The target is a GIY-YIG nuclease family protein.

Target sequence: MVYYVYILQCSDNSLYTGITTDLKRRISEHNHSEKGAKYTKIRRPVRLVYNEEHTDRSSASKREYEIKKLSRSEKLKIIKRRVDEI

Starting minibinder: MDAAIRRELARLHRQIDRRFFWLMKQLGPYPELPEYDDVMDPIQLAVDLYADNKDDLAIQREVLRLLREAVRAVRVFVREARRARREEERRRQ

This is the structural model for those sequences.
């Protein structure tokens, strides 16, 4: 099972960190569904700006913890580093 | 900044981090449950305040209060999630 740890940029430029097994479905839920998070529903549209894969739930949950704890500027550095590596 | 304020901030940061670590560990097994975001969203908001306002004593005290409230909500969420998982496993046997 693959777990994705991801960052969304919301319409107010806030950053939302989440975890899912299906990125496409979850992003669609954030933008269009009642199953979206309350945080993102009031800040639609949201767009995916970062993701990383994990092969197990434990490592994905640890990474989610680490990212959620970062300041906005530190999160932006993670996002920029991914773009530069592509 | 006053040394006493620095010591109190350090104490608050440790208490905040300890609770946030515990909360994330408890929630980690259940990211696809529909109630996950409802309990996680207040936690994320509190931790954003922590991370972006580390030198603000009043904000850090409020963050700790919010995380203490989140502990109670997460205990309920996890209890219900574990009960549902055990019932499903029992039906399969």
């Amino acid at each position: 099972m693959v777990y994705y740890v991801y960052i969304l940029q919301c319409s107010d430029n806030s950053l939302y960190t989440g975890i899912t097994t299906d990125l496409k479905r979850r992003i669609s839920e954030h933008n269009h569904s009642e199953k979206g998070a309350k945080y993102t529903k009031i800040r639609r549209p949201v767009r995916l700006v970062y993701n990383e894969e994990h092969t197990d739930r434990s490592s994905a949950s640890k990474r989610e913890y680490e990212i959620k704890k970062l300041s906005r500027s530190e999160k932006l550095k993670i996002i920029k580093r991914r773009v530069d590596e592509i | 900044m006053d040394a006493a304020i620095r010591r109190e901030l350090a104490r608050l940061h440790r208490q905040i981090d300890r609770r946030f670590f515990w909360l994330m560990k408890q929630l980690g097994p259940y990211p696809e449950l529909p109630e996950y975001d409802d309990v996680m969203d207040p936690i994320q908001l509190a931790v954003d305040l922590y991370a972006d306002n580390k030198d603000d004593l009043a904000i850090q005290r409020e963050v700790l209060r919010l995380l203490r409230e989140a502990v109670r909500a997460v205990r309920v969420f996890v209890r219900e999630a574990r009960r549902a998982r055990r019932e499903e496993e029992r039906r399969r046997q």

However plausible they look, the structures and binding effects described here are computed, not measured.

The first step puts glutamine in place of the binder's Met40, and is predicted to be neutral. This helix 2 methionine rests against the target's Lys68, whereas glutamine only grazes that lysine and nearby Glu64. Contacts elsewhere are both gained and lost, perhaps canceling out. The starting design remains the incumbent, the best design so far and the base for the next mutation.

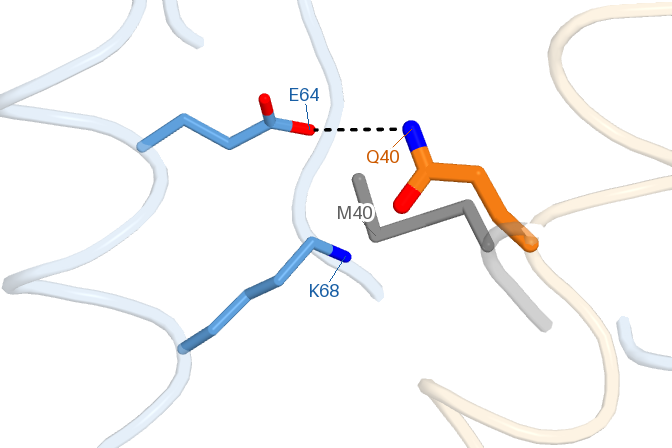
Glutamine (orange) in place of Met40 (gray), with the target's Glu64 and Lys68 (blue). The close-ups each come from a single predicted structure, whose polar contacts are dashed; a bond that most other predictions lack is treated as absent in the text.

With tryptophan in place of Phe21, in helix 1, the design is predicted to bind worse. Phenylalanine lies against the target's Tyr65, but the larger ring meets the target's Ser61 and Lys62 instead. That seems a poor trade for an aromatic partner, and Phe21 stays.

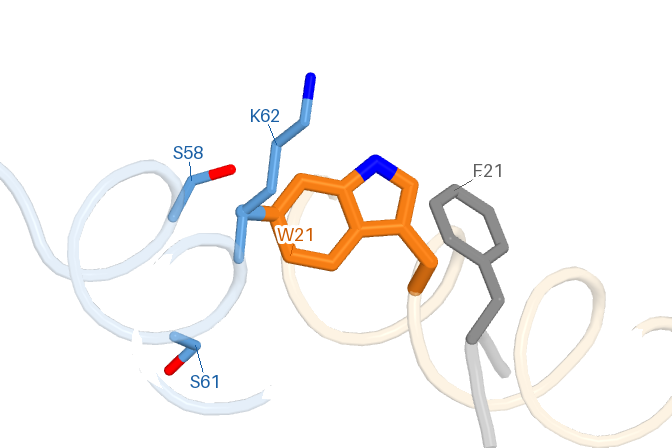
Tryptophan in place of Phe21 near the target's Ser58, Ser61 and Lys62, with the old binder overlaid on the new pose.

Arginine in place of Glu89, in helix 3, is predicted to be deleterious. Neither side chain has a lasting contact with the target, so the contacts do not explain the loss. The incumbent stands.

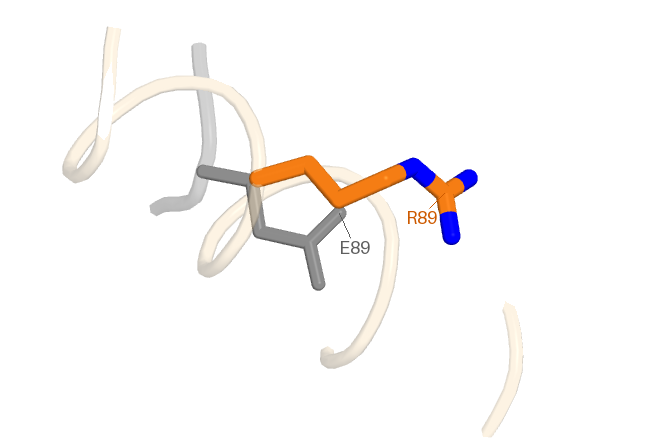
Arginine in place of Glu89, with no target residue close enough to show.

Next come aspartate in place of Phe21 and proline in place of Glu32. The variant is far less likely to bind, by the model, and is dropped. It has no reliable pose, so only the old contacts offer clues. Aspartate has no ring to lay against the target's Tyr65. Proline has no carboxylate to replace that of the loop glutamate, which hydrogen-bonds to the target's Thr20 and Thr21 backbone and forms a salt bridge with its Arg25. Either loss could matter.

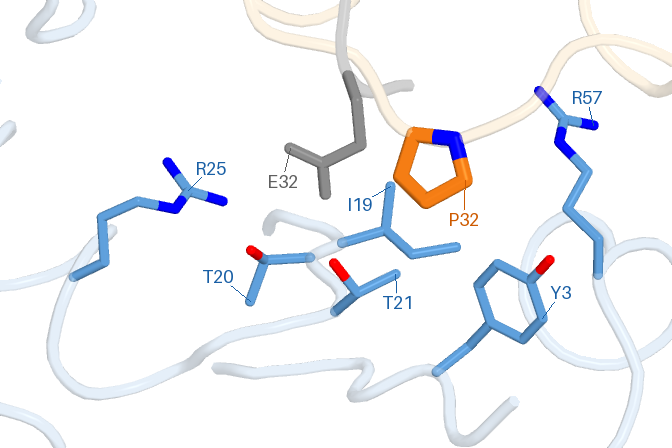
Proline in place of Glu32, near the target's Thr20, Thr21 and Arg25.

Methionine in place of both Asp37 and Val47, in helix 2, is predicted to be beneficial. Position 37 gives up a hydrogen bond to the target's Tyr16 and a salt bridge to its Arg26, and instead nestles against the target's Arg26, Gly36 and Ala37. Met47, like the valine before it, touches the target's Lys69. Flexible, nonpolar methionine can suit the hydrocarbon stems of arginine and lysine, though neither mutation can be credited alone. Both enter the new incumbent.

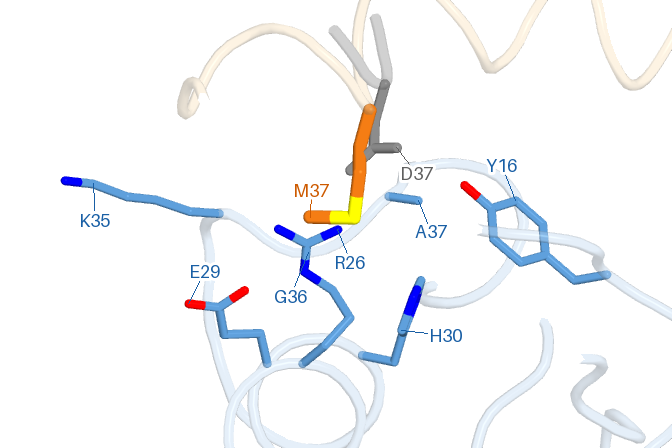
Methionine in place of Asp37, beside the target's Tyr16, Arg26, Gly36 and Ala37.

Histidine in place of Phe20, with aspartate back in place of Met37, gives a design predicted to bind far worse. Phe20, in helix 1, spans the target's Tyr65, Lys68 and Lys69, and the smaller, more polar histidine misses the last of these. Asp37 regains its polar contacts, while the binder's Glu32 loses its hydrogen bonds to the target's Thr20 and Thr21 and pairs with the target's Arg57. Poorer packing at position 20 is one possible cause. Neither mutation is kept.

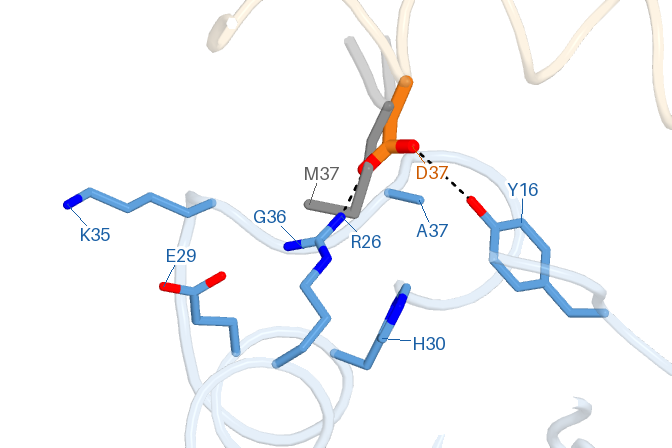
Aspartate in place of Met37, near the target's Tyr16, Arg26 and Ala37.

Phenylalanine in place of Pro31 makes the design more likely to bind, by the model. From the loop between helices 1 and 2, proline reaches only the target's Ile19. Phenylalanine also covers the target's Tyr3, Thr20, Thr21 and Arg57, and its backbone hydrogen-bonds to the target's Arg26. The broad ring probably buries surface that proline leaves exposed. This mutation is made alone, so it earns the credit, and it joins the incumbent.

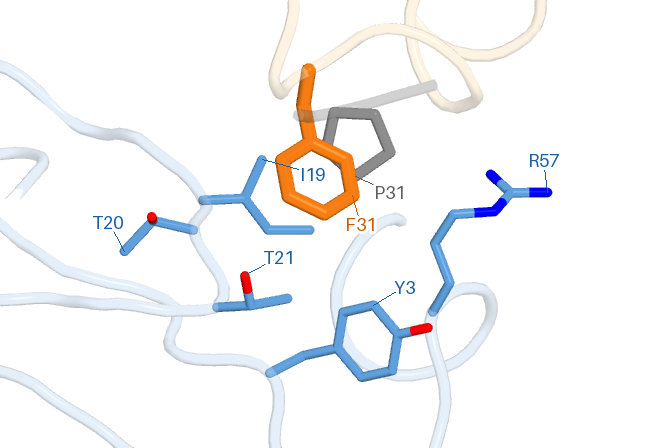
Phenylalanine in place of Pro31, among the target's Tyr3, Ile19, Thr20, Thr21 and Arg57.

The next step combines glutamate in place of Pro34 with tryptophan in place of Met47, and is predicted to be strongly deleterious. The variant cannot be placed on the target with confidence. Pro34 has no stable target contact but may stiffen the loop, and tryptophan may be too bulky where methionine meets the target's Lys69. The incumbent is unchanged.

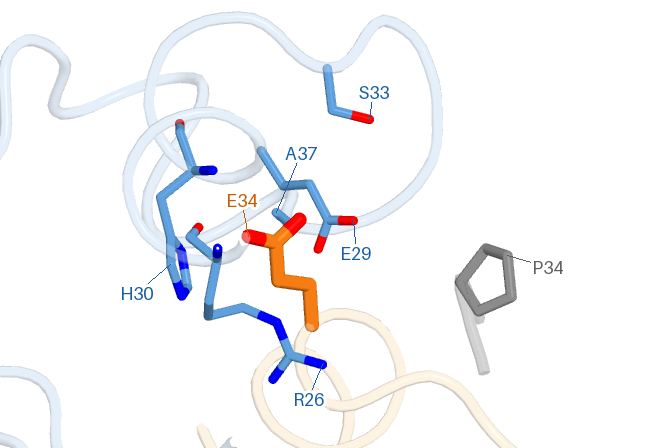
Glutamate in place of Pro34 near the target's Arg26, Glu29 and His30, with the variant overlaid on the earlier pose.

With aspartate in place of Met37 and glutamate in place of the binder's Arg72, the design is predicted to bind better, and becomes the incumbent. Asp37 again bonds to the target's Tyr16 and Arg26, although the binder's loop loses some polar contacts, including the salt bridge from Glu32 to the target's Arg25. Position 72, in helix 3, has no steady target contact before or after. Both mutations make the binder more negative, which may suit a site rich in lysine and arginine. The result also cautions against crediting Met37 for the earlier gain.

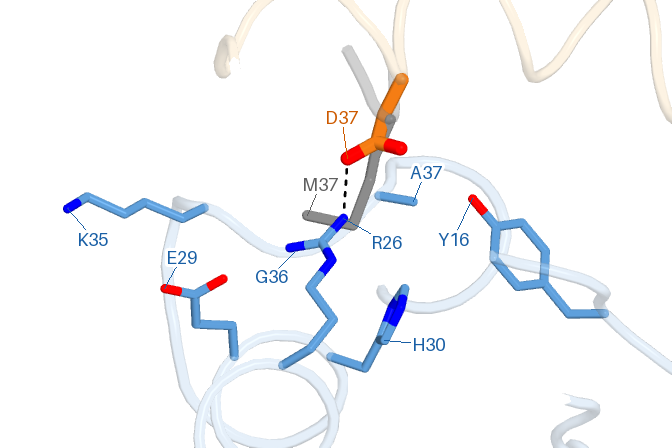
Aspartate in place of Met37, with the target's Tyr16, Arg26 and Ala37.

Three mutations follow together: tryptophan in place of Met24, lysine in place of Tyr36 and aspartate in place of Met40. The variant is predicted to bind far worse and is discarded. Met24, in helix 1, fits against the target's Glu64, Tyr65 and Lys68, while tryptophan sits against its Arg57 and Ser61 instead. Lys36 replaces tyrosine's hydrogen bond to the target's Glu64 with a salt bridge. Asp40 pairs with the target's Lys68 but also brings a negative charge close to that same glutamate. The new salt bridges apparently cannot offset the altered packing and the repulsion.

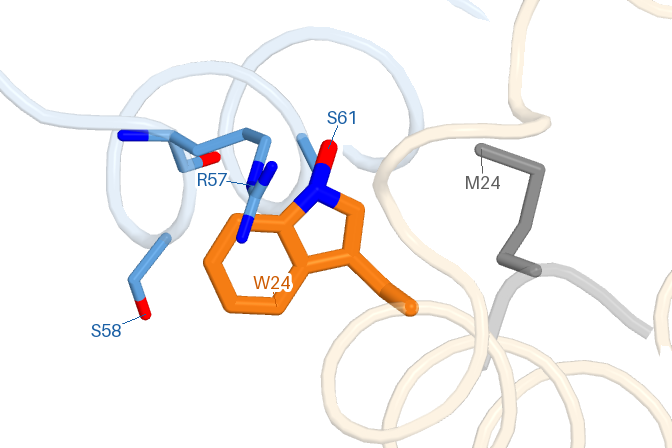
Tryptophan in place of Met24 near the target's Arg57, Ser58 and Ser61, with the old binder overlaid on the new pose.

Serine in place of Asp37 and arginine in place of Ala51, both in helix 2, leave the design far less likely to bind, by the model. No trustworthy pose emerges. Serine cannot keep the salt bridge to the target's Arg26, and arginine may add unwelcome bulk and positive charge where alanine rests on the target's Ser71. The incumbent holds.

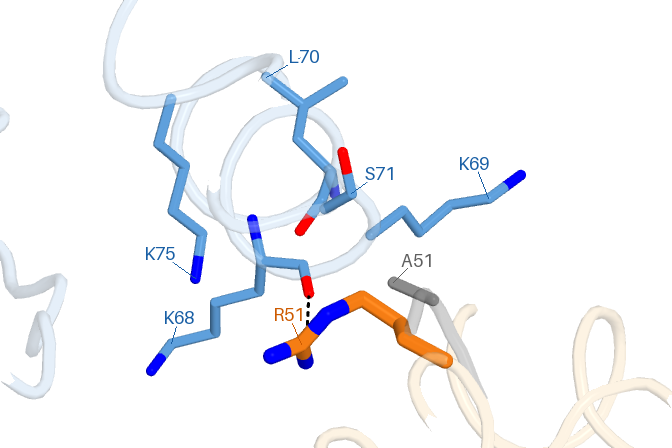
Arginine in place of Ala51, near the target's Lys69, Ser71 and Lys75.

Isoleucine in place of Phe31, paired with tyrosine in place of Ala51, is predicted to be strongly deleterious. Isoleucine keeps only the target's Tyr3 and Ile19 from the patch the ring covers. Tyrosine meets the target's Lys69 rather than its Ser71, and the binder's Asp17 and Met47 both lose hold of that lysine. Reduced coverage and crowding may each contribute, and both mutations are dropped.

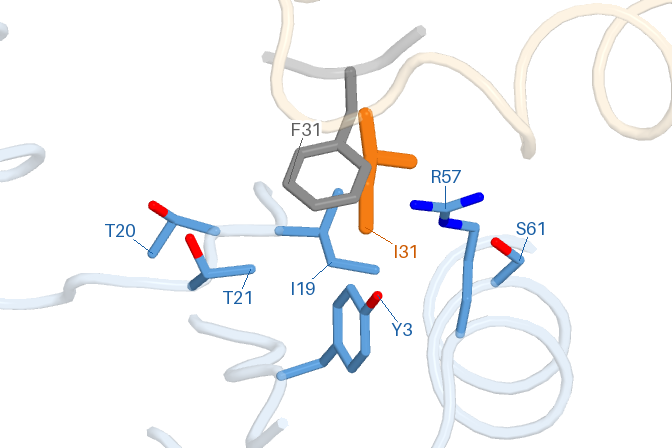
Isoleucine in place of Phe31, with the target's Tyr3, Ile19, Thr20, Thr21 and Arg57.

With asparagine in place of Met24 and tyrosine in place of Pro29, the design is predicted to bind far worse, and its pose is uncertain. Short, polar asparagine is probably a poor substitute for methionine against the target's Glu64, Tyr65 and Lys68. Removing the proline, which touches the target's Arg57, may also reshape the loop. Neither change carries forward.

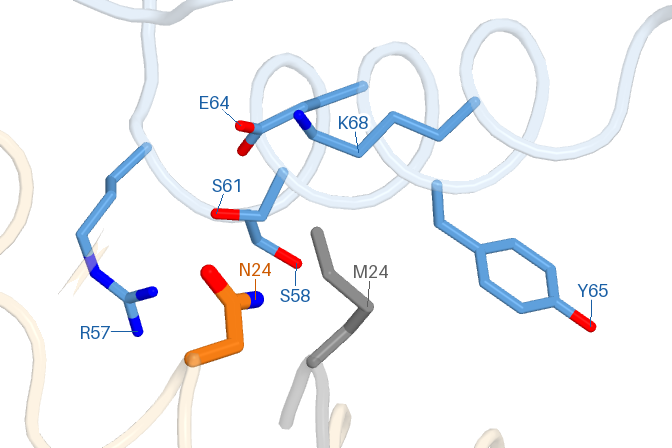
Asparagine in place of Met24 near the target's Glu64, Tyr65 and Lys68, with the variant overlaid on the earlier pose.

Alanine in place of Tyr36 and glutamate in place of Asp37 make binding less likely, by the model. Alanine forfeits the hydrogen bond to the target's Glu64. Glutamate preserves the bonds to the target's Tyr16 and Arg26 but no longer lies against its Ala37. Either loss could be responsible, and the incumbent stays.

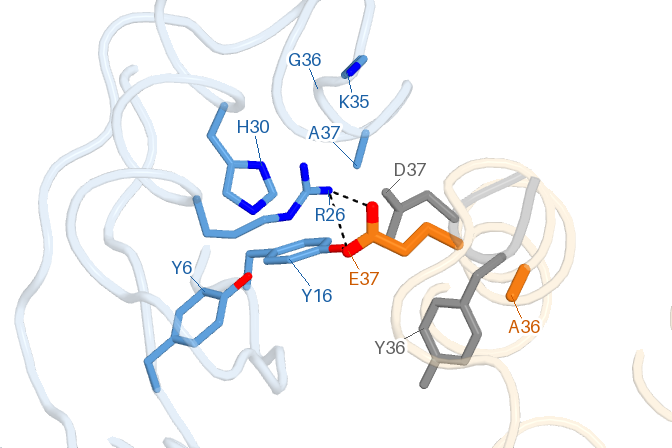
Alanine in place of Tyr36 and glutamate in place of Asp37, near the target's Tyr16, Arg26 and Ala37.

Glutamate in place of Asp17, in helix 1, together with glutamine in place of Ala51, is predicted to be deleterious. The longer acid keeps the salt bridge to the target's Lys69 but loses the hydrogen bond to its Tyr65. Glutamine adds a hydrogen bond to that lysine's backbone, yet the binder's Met47 leaves the lysine and the binder's Asp52 releases the backbone of the target's Arg72. The new contacts seem to come at their neighbors' expense, and the pair is set aside.

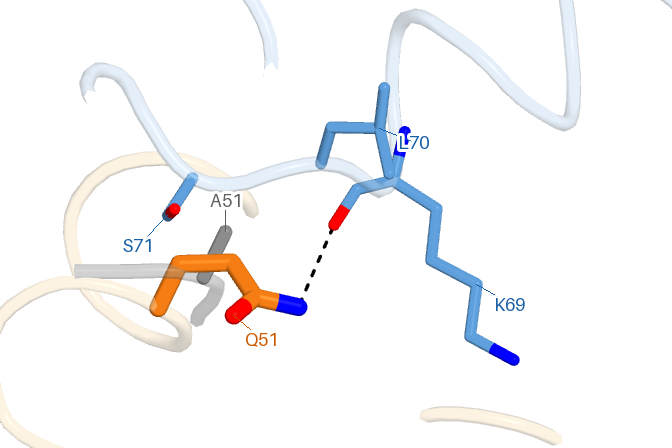
Glutamine in place of Ala51, beside the target's Lys69, Leu70 and Ser71.

Another step brings alanine in place of Gly28, asparagine in place of Leu49 and arginine in place of Glu89. The design is predicted to bind better, and all three are kept. Ala28, in helix 1, only brushes the target's Arg57 and Ser61, as glycine does, and the other two positions have no lasting target contact. The binder's Glu32 recovers its bonds to the target's Thr21 backbone and Arg25, suggesting an indirect effect, perhaps from alanine steadying the helix before the loop. Arg89 alone is predicted to hurt the starting design, so it may simply be a passenger here.

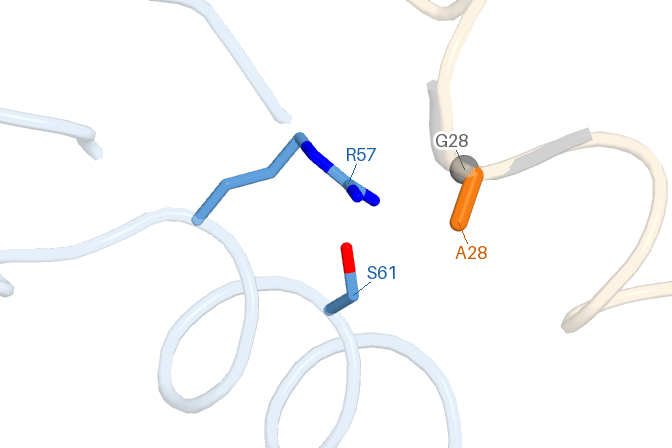
Alanine in place of Gly28, near the target's Arg57 and Ser61.

This incumbent is the best design overall, predicted to bind far better than the start and with a confidently modelled interface. It carries Ala28, Phe31, Met47, Asn49, Glu72 and Arg89.

Final sequence: MDAAIRRELARLHRQIDRRFFWLMKQLAPYFELPEYDDVMDPIQLAMDNYADNKDDLAIQREVLRLLREAVEAVRVFVREARRARREERRRRQ

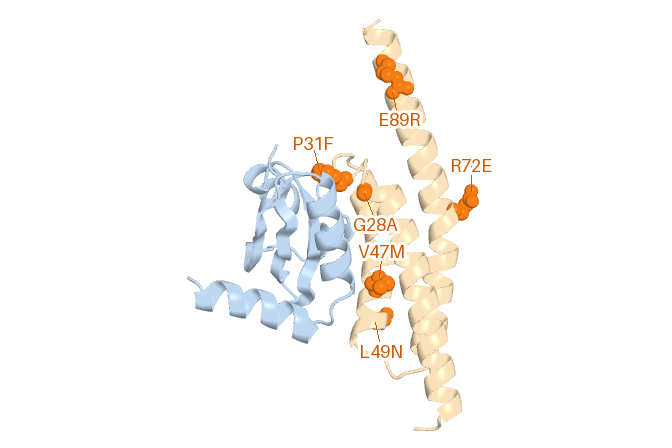
The final complex, with the target in pale blue, the binder in pale orange and the side chains that differ from the start as orange spheres.

The predictions favor a binder that lays nonpolar side chains over the target's Tyr65, Lys68 and Lys69: phenylalanine at binder positions 20 and 21, and methionine at 24 and 47. Position 40 accepts either methionine or glutamine. The clearest single gain is an aromatic ring at loop position 31, covering the patch around the target's Tyr3 and Ile19.

Around this packing, they favor acids facing the target's basic residues, with binder Asp17, Glu32, Asp37 and Asp48 meeting target Lys69, Arg25, Arg26 and Lys75, respectively. They also favor keeping the binder's Tyr36 for its hydrogen bond to the target's Glu64, and a small residue at binder position 51.

They argue against tryptophan at binder position 21. Less certainly, since these mutations come only in combinations, they also discourage tryptophan at 47, longer acids at 17 and 37, aspartate at 40, and replacing Phe20, Met24 or the loop prolines at 29 and 34.